The target was Ribosomal RNA processing protein 1 homolog A-like from Cucumis melo, possibly a single domain of it.

Target sequence: MEEVVEGDQNFTSLVMLLAFFNKATRDKTLRVIIKIWLPTQTSLFVGDMKKLWNGLFYCVWHTNKVPVQSKIINRLASLLLHLNLLFTFQYFSVFLVTMHCEWVEIDALRLDKFYLLIRRFVHQFFALLKKHSWDLELCCRLVQVLEQRVFFTNDKFHGNGNGVSYQIASVFLKELRHFFPFGRKLSMSCSSHSFFQ

Starting nanobody (VHH) sequence: QVQLVESGGGLVRTGGSLRLSCAASGSIGDLSLYKWYRQAPGLQREWIATILDEDTTAYASSVEGRFTGSRENEETVYLYLNNLEPEDTAVYYCEVFLLERIKRYWGQGTQVTVSS

Predicted structure:
């Protein structure tokens, strides 16, 4: 059982307000979380980050109009560039866990927006690495997150559908080529052999 | 600045009822979430109710079915205490969370005493 840290009392209220009862309340709370609260955070308990992502996931789940979907997805993904760096890895890691846990429940009508969500998150994470000049330690940490959350989560206890791991891997390679088109090699001591060869 | 004032406490016999009020003053903004707590002498403060609106309430198991929360407006919530027992004797506190400020405020409490 994880204890709530002192600052988590505001978190508990925010997650409750993000709950599914009143759309106007959920929308206002989502805006406050994205624009104000998350950028001021440096860490959360893992259990609390999972609760947050469950709420964020269903905010995306409930969007039906393409312009609204794109706006929310882009805002969630762009946070990767605006959060505390260590917190960003927590945010991204739990995003991957959430996608694995919820993938089997995503029906055909909703697949496209969750594909877009994955693509935008991977794109923005590469943009973050580029912002930090492809720092070797950050690249290695990303590889470790991907190894743990994408390549070792293919069983029913993690909620993993086999398709989501393939989608994440495919998106990763596509975005990598976007940032490193033809003829240029990325050198990373931790992962360069596995990514580029 | 926001101030909360609880009222409605007092002395009541076992089986009796009280209505507690929590009135907020100052700039509340657009969305607020209220909680009720109580603290008996020598014990830790205990959560007892959460009130967002008429349909969004939650209660601790120790008071569920006996206590009912309601909300009149953005600045005022009530807690109806029914079938009171001596173990309900405590100072009752109201807390408000203001979404726009991402901040919580507490009242100074109102005493409820249940005599046998």
């Amino acid at each position: 059982m994880e204890e709530v840290v002192e600052g988590d009392q505001n978190f508990t209220s925010l997650v409750m307000l993000l709950a599914f009862f009143n759309k106007a309340t959920r929308d206002k709370t989502l805006r406050v979380i994205i624009k104000i609260w998350l950028p001021t955070q440096t860490s959360l308990f893992v259990g609390d980050m999972k609760k947050l992502w469950n709420g964020l996931f269903y905010c995306v789940w409930h969007t039906n109009k393409v312009p609204v979907q794109s706006k929310i997805i882009n805002r969630l993904a762009s946070l990767l560039l605006h959060l505390n760096l260590l917190f960003t890895f927590q945010y991204f890691s739990v995003f991957l866990v959430t996608m694995h846990c919820e993938w089997v429940e995503i029906d055909a009508l909703r697949l496209d927006k969750f594909y877009l969500l994955i693509r935008r998150f991977v794109h923005q994470f590469f943009a973050l690495l580029k912002k930090h000049s492809w720092d070797l330690e950050l690249c290695c940490r990303l590889v470790q997150v991907l190894e743990q959350r994408v390549f070792f989560t293919n069983d029913k206890f993690h909620g993993n559908g086999n398709g989501v791991s393939y989608q994440i891997a495919s998106v990763f390679l596509k975005e990598l080529r976007h940032f490193f088109p033809f003829g240029r090699k990325l050198s990373m001591s931790c992962s360069s052999h596995s990514f580029f060869q | 600045q926001v101030q909360l004032v609880e009222s409605g406490g007092g002395l009541v016999r076992t089986g009796g009822s009280l209505r507690l009020s929590c009135a907020a003053s100052g700039s509340i903004g657009d969305l607020s979430l209220y909680k009720w707590y109580r603290q008996a002498p020598g014990l830790q403060r205990e959560w007892i109710a959460t009130i967002l609106d008429e349909d969004t309430t939650a209660y601790a198991s120790s008071v569920e079915g006996r206590f009912t929360g309601s909300r009149e407006n953005e600045e005022t919530v009530y807690l109806y205490l029914n079938n009171l027992e001596p173990e309900d004797t405590a100072v009752y506190y109201c807390e408000v969370f203001l979404l726009e400020r991402i901040k919580r405020y507490w009242g100074q409490g109102t005493q409820v005493t249940v005599s046998s």

All structures and binding effects here were computed rather than measured, and experiments could show something different.

Trial 1 made the substitution L99Y in the binder's CDR3 (residues are numbered sequentially along each chain, not by an antibody scheme). The starting design, which served as the current lead, could not be placed reliably on the target, so L99 had no known partners. After L99Y, the binder was predicted to lose affinity relative to the current lead. The variant had no dependable pose either, leaving no contacts to explain the loss, and it was dropped.

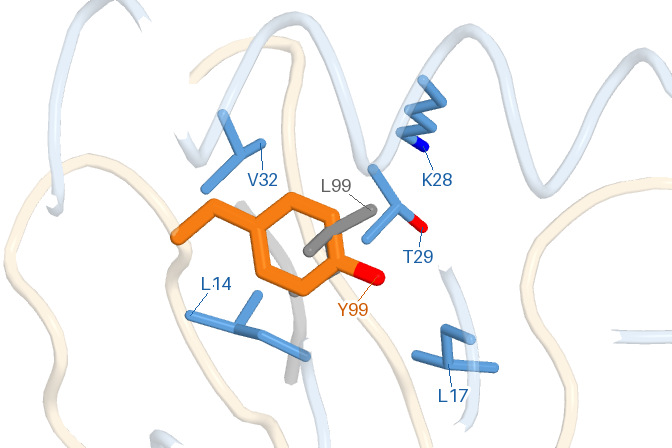
L99Y near target L14, L17, K28, T29 and V32, with the old side chain in gray, the new one in orange and the target's residues in blue. These views use one predicted model apiece and draw its polar contacts as dashes; only those that persist from model to model count as bonds in the text.

Trial 2 tested L31N in CDR1, where the leucine's contacts were likewise unknown. L31N appeared to have essentially no effect on predicted binding. The pose remained uncertain, so this exchange of a hydrophobic side chain for a polar one of similar size said little about the position's surroundings. L31 was retained.

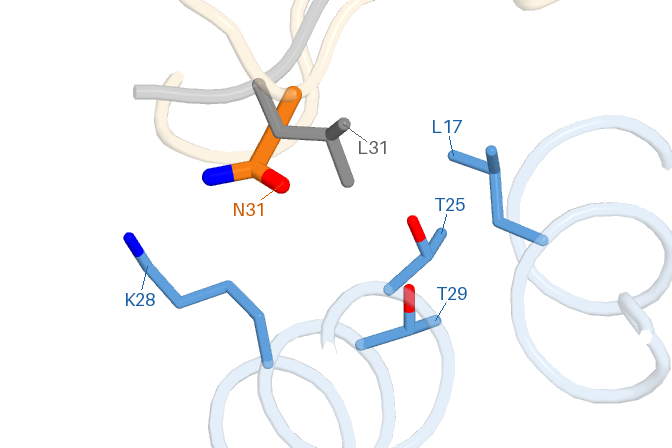
L31N with target L17, T25, K28 and T29.

Trial 3 combined F97Y+L99Y, replacing two hydrophobic CDR3 residues that had no assignable partners. The model suggested that the binder likely bound more loosely. Neither tyrosine had trustworthy contacts. Since L99Y had already been unfavorable alone, the loss could not be pinned on the hydroxyl added at 97, and both were discarded.

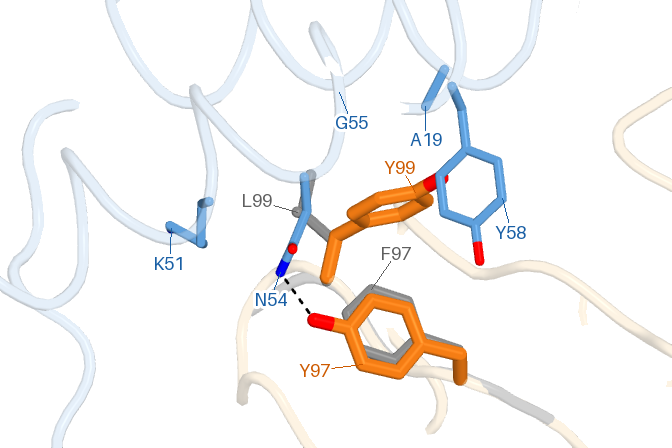
F97Y+L99Y with target A19, K51, N54, G55 and Y58, the old binder laid onto the new pose.

Trial 4 returned to the same unplaced CDR3 leucine with L99R. Computed affinity fell below that of the current lead. There was still no reliable complex to inspect, but with both an aromatic and a long, charged replacement faring worse, position 99 seemed to prefer a compact aliphatic side chain. The leucine stayed.

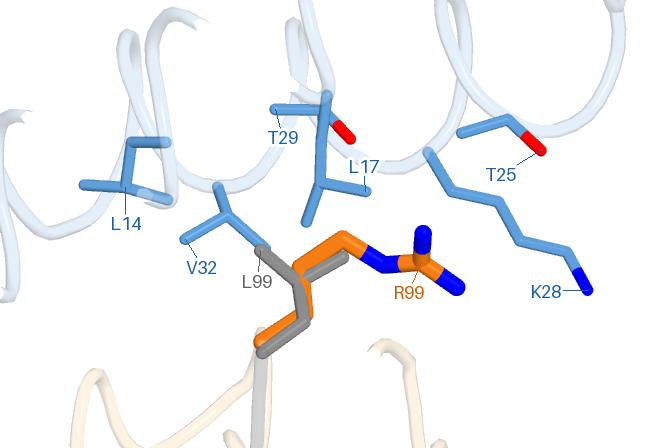
L99R with target L14, L17, T25, K28, T29 and V32.

Trial 5 introduced R104Y late in CDR3, where the arginine had no established contacts. The substitution appeared to impair predicted binding and was not kept. It traded a flexible, positive side chain for a rigid ring, but without a settled pose the cause of the loss remained unclear.

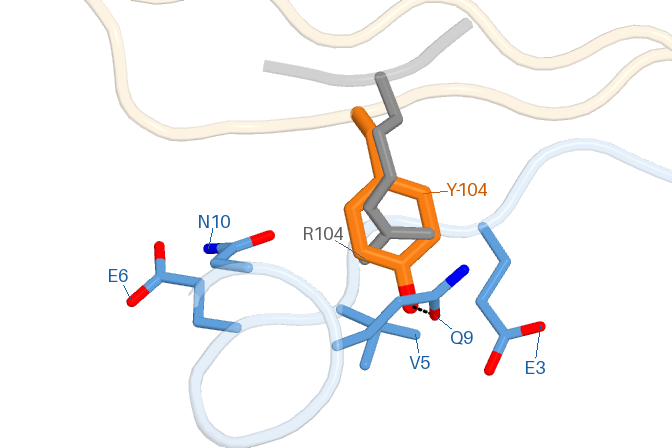
R104Y with target E3, V5, E6, Q9 and N10.

Trial 6 tried I102L, at another CDR3 residue whose partners were undetermined. After I102L, the binder was expected to bind about as before. Leucine preserved the size and hydrophobicity of isoleucine while moving its branch point, and this did nothing to resolve the pose. I102 remained.

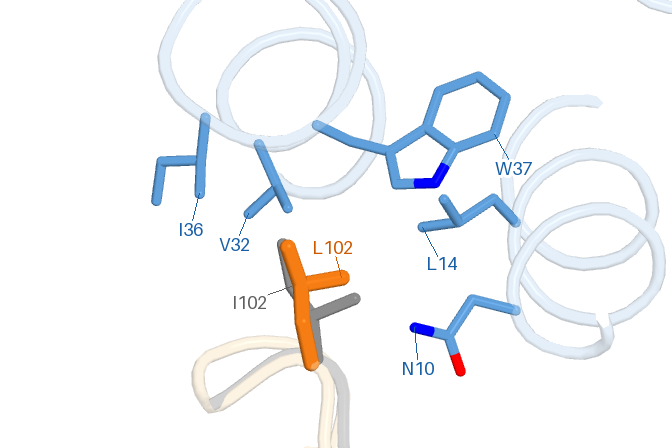
I102L with target N10, L14, V32, I36 and W37.

Trial 7 placed L33P in CDR1, removing a leucine that could not yet be paired with any target residue. The variant showed a predicted loss in affinity against the current lead. Its placement was also uncertain. Proline restricts the backbone and offers less reach than leucine, and either property could have mattered. It was set aside.

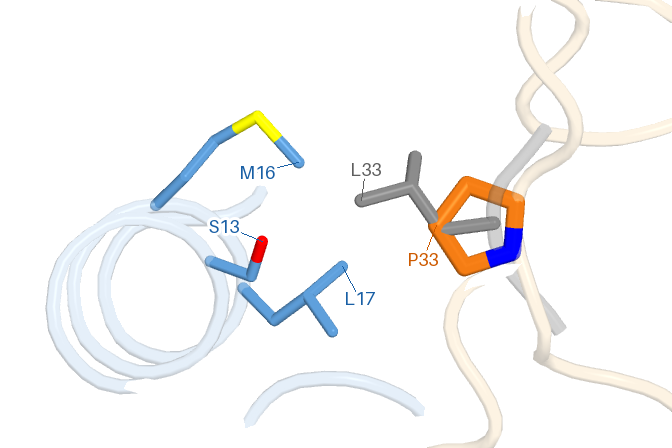
L33P with target S13, M16 and L17.

Trial 8 made T56Y in CDR2, replacing a small polar residue with no known contacts. T56Y appeared to improve predicted binding greatly. The binder now adopted a credible pose, with Y56 resting against target M16, F20 and F21, where a helix gives way to a loop. A broad aromatic ring suits methionine and phenylalanine neighbors, and it probably supplied a hydrophobic anchor that threonine was too small to provide. This design became the current lead.

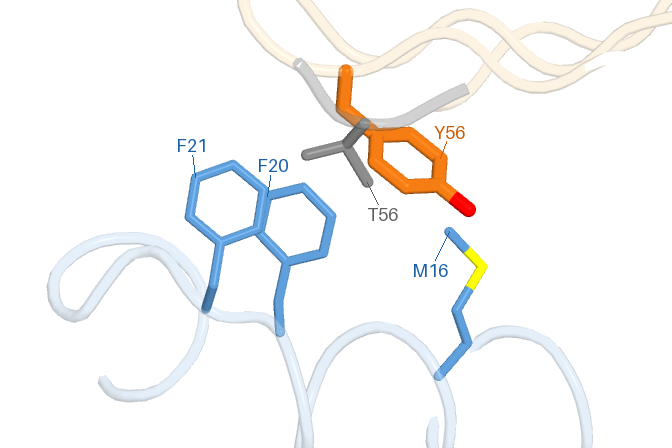
T56Y with target M16, F20 and F21.

Trial 9 tested F97L. In the current lead, F97 of CDR3 lay along a target helix, touching N10, S13, L14 and L17. After F97L, the modelled binder likely bound far more loosely. It no longer had a well-defined pose. Leucine kept the hydrophobic character, so the phenyl ring's size and flat shape were probably needed to span these successive helical turns. F97 was kept.

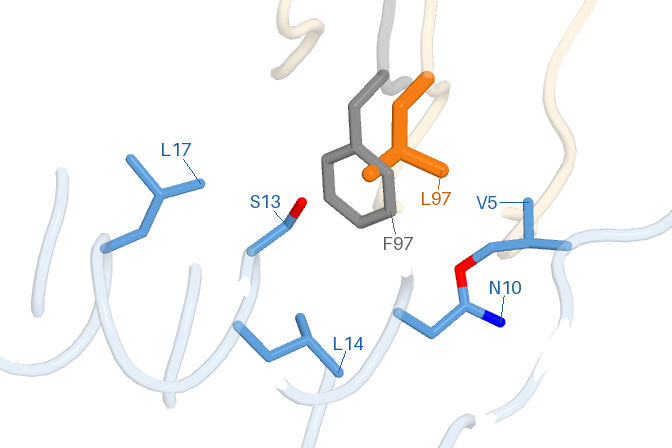
F97L with target V5, N10, S13, L14 and L17.

Trial 10 made L33A, shortening the CDR1 leucine that leaned against target M16. The result was a large drop in predicted affinity relative to the current lead. The complex became uncertain again, plausibly because a methyl group could not reach the methionine, which the binder's Y56 also contacted. The substitution was rejected.

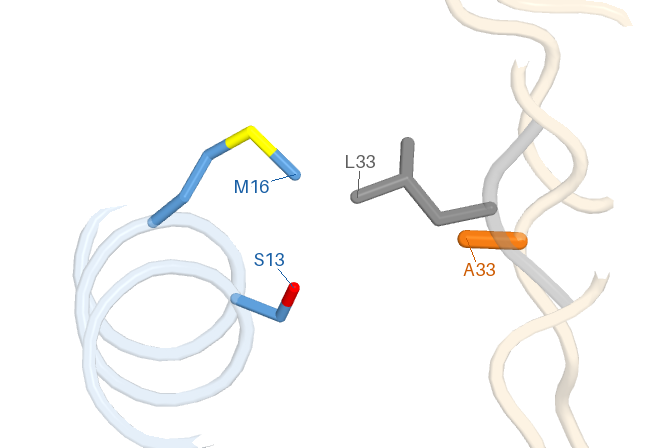
L33A with target S13 and M16.

Trial 11 probed the same contact with target M16 through L33I. This appeared to impair computed binding severely. No reliable pose survived, although the side chain was just as large and hydrophobic as before. Isoleucine branches closer to the backbone, and together with the proline and alanine results this suggested that leucine's particular shape and reach mattered. L33 stayed.

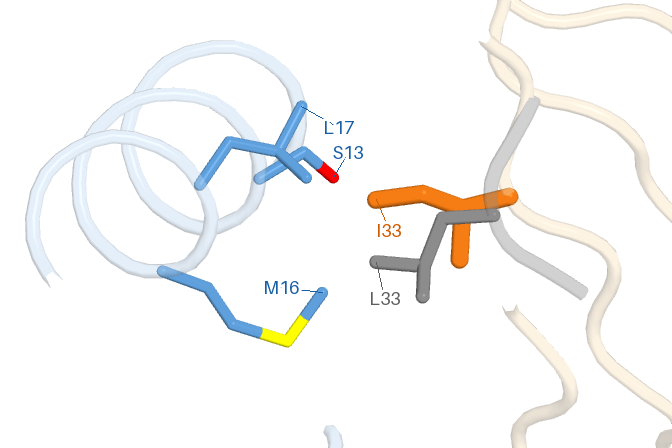
L33I with target S13, M16 and L17.

Trial 12 paired D30W+I102M. D30 in CDR1 only grazed target K28, whereas I102 in CDR3 made a backbone hydrogen bond to target N10 and nestled against N10, V32, I36 and W37. With both substitutions, the binder was predicted to bind much more loosely. Its pose could no longer be trusted. Tryptophan added bulk and removed a negative charge near a lysine, while flexible methionine may have filled the hydrophobic site less snugly. Neither was tested alone, so the cause stayed open, and both were dropped.

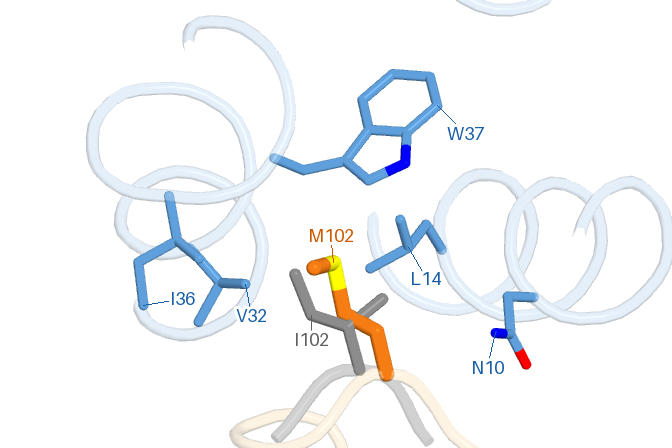
I102M with target N10, L14, V32, I36 and W37.

Trial 13 introduced K35R at the end of CDR1, where the lysine made only glancing contact with target S13. After K35R, the binder showed a predicted gain in affinity over the current lead. R35 formed a hydrogen bond to S13. Arginine kept the positive charge, and its longer reach and additional donors probably let it engage the serine better. The design carrying T56Y+K35R became the current lead.

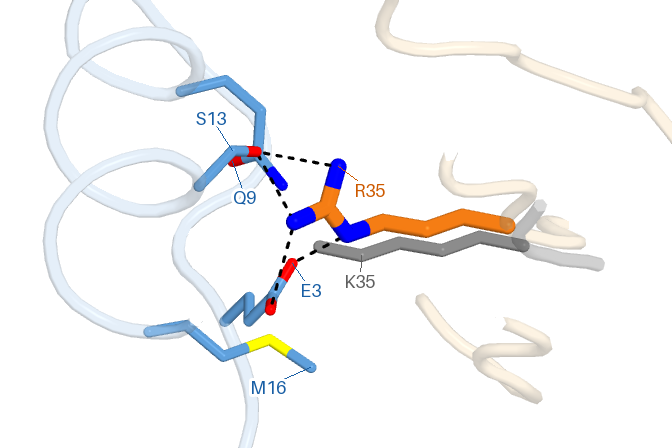
K35R with target E3, Q9, S13 and M16.

Trial 14 tried Y56I, replacing the CDR2 ring that covered target M16, F20 and F21. Y56I appeared to weaken modelled binding sharply. The binder lost its defined placement, suggesting that hydrophobicity alone was insufficient here. Like the original threonine, isoleucine is beta-branched and lacks a broad face to lay against the phenylalanines. Y56 was retained.

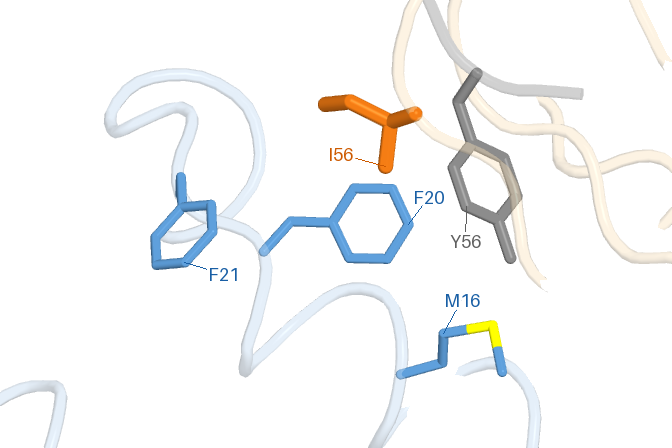
Y56I with target M16, F20 and F21.

Trial 15 revisited L99Y, now in a design where L99 sat against the helical target residues K28, T29 and V32. The binder likely bound far more loosely, according to the model. The tyrosine variant had no dependable pose. In keeping with the earlier tyrosine and arginine results, the space against this helix may have suited leucine but not a longer, more polar side chain. The current lead was unchanged.

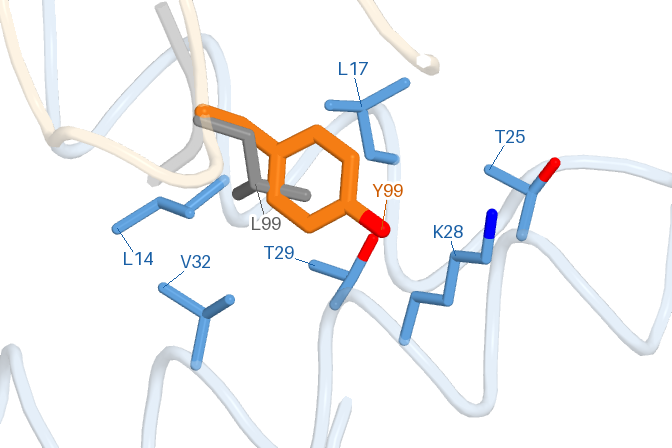
L99Y with target L14, L17, T25, K28, T29 and V32.

Trial 16 combined L98I+R104S in CDR3. L98 had no persistent contact with the target, and R104 lay against target Q9. The pair brought a predicted gain in affinity over the current lead. I98 still made no lasting contact, but S104 hydrogen-bonded to target N10 through both backbone and side chain, while the binder's I102 stopped packing against N10. A small serine may have allowed a close polar fit unavailable to arginine or tyrosine. I98 could also have influenced the loop's shape, so neither substitution could be credited separately. Both were carried into the current lead.

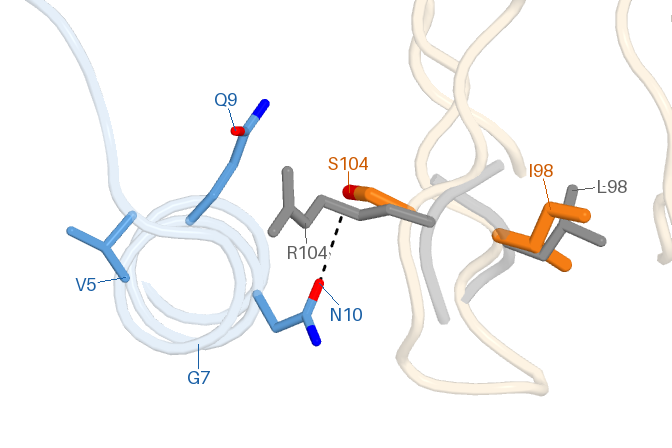
L98I+R104S with target V5, G7, Q9 and N10.

Trial 17 tested L31I in CDR1, where the leucine touched target L17. L31I appeared to leave predicted binding about the same. I31 kept that contact and also reached target T25 and K28, while the binder's L33 picked up target S13 and its L99 picked up target L17. The added contacts brought no clear benefit. Along with the earlier neutral asparagine, this hinted at a tolerant position, and L31 stayed.

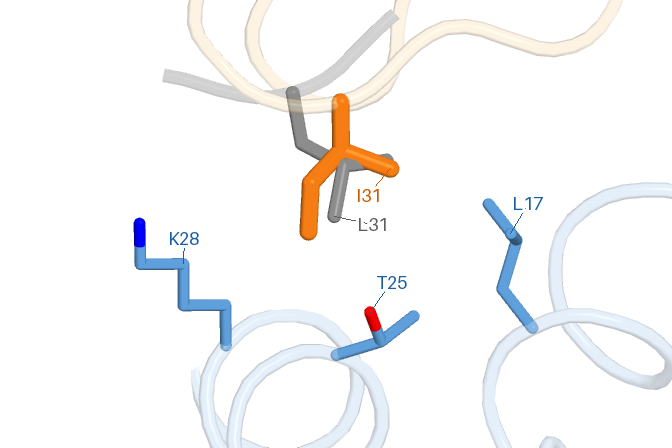
L31I with target L17, T25 and K28.

Trial 18 made Y56V+K103N. Y56 in CDR2 now rested on target M16 and F20, and K103 in CDR3 just brushed target N10. After both substitutions, the binder was expected to bind more loosely. V56 touched target F21 instead, and N103 remained only marginally in contact with N10. The binder's L31 also lost target L17, and its S104 lost the backbone hydrogen bond to N10. Removing the ring was a plausible cause given the threonine and isoleucine results, though a contribution from K103N could not be excluded. Neither was kept.

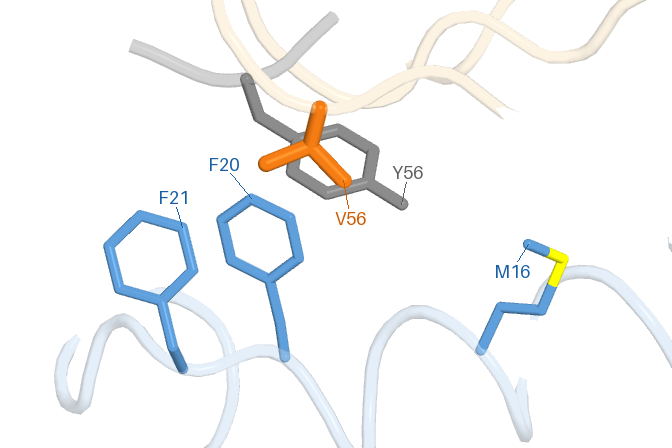
Y56V with target M16, F20 and F21.

The best design overall was the one from trial 16, carrying K35R+T56Y+L98I+R104S. It was predicted to bind far better than the starting nanobody, with moderate confidence in the interface.

Final sequence: QVQLVESGGGLVRTGGSLRLSCAASGSIGDLSLYRWYRQAPGLQREWIATILDEDYTAYASSVEGRFTGSRENEETVYLYLNNLEPEDTAVYYCEVFILERIKSYWGQGTQVTVSS

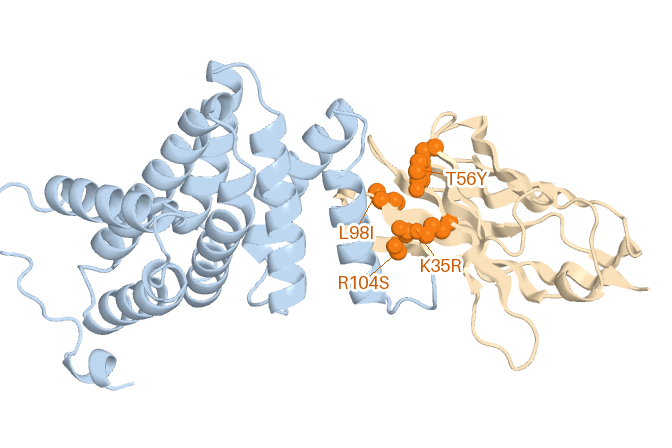
The final complex, with the target in pale blue, the binder in pale orange and the side chains that differ from the start as orange spheres.

The predictions favored a binder that covered the target's hydrophobic surface with well-matched shapes. They called for an aromatic ring at binder position 56 against target M16 and F20, phenylalanine at 97 along target N10, S13, L14 and L17, leucine at 33 against target M16, and leucine at 99 against target K28, T29 and V32. The binder's I102 occupied the site formed by target L14, V32, I36 and W37, and its untested L52 lay on target L17 and F20, although neither was individually shown to be essential.

At the polar end of the site, the predictions favored arginine at binder position 35 to hydrogen-bond with target S13, and serine at 104, introduced together with I98, to hydrogen-bond with target N10. The binder's I102 backbone also bonded to N10, and its framework Y37 and CDR3 E95, both left unvaried, bonded to target Q9. Position 31 seemed to allow some freedom. The predictions argued against small or beta-branched residues at 56, leucine at 97, alanine, proline or isoleucine at 33, tyrosine or arginine at 99, tyrosine at 104, and the combination D30W+I102M.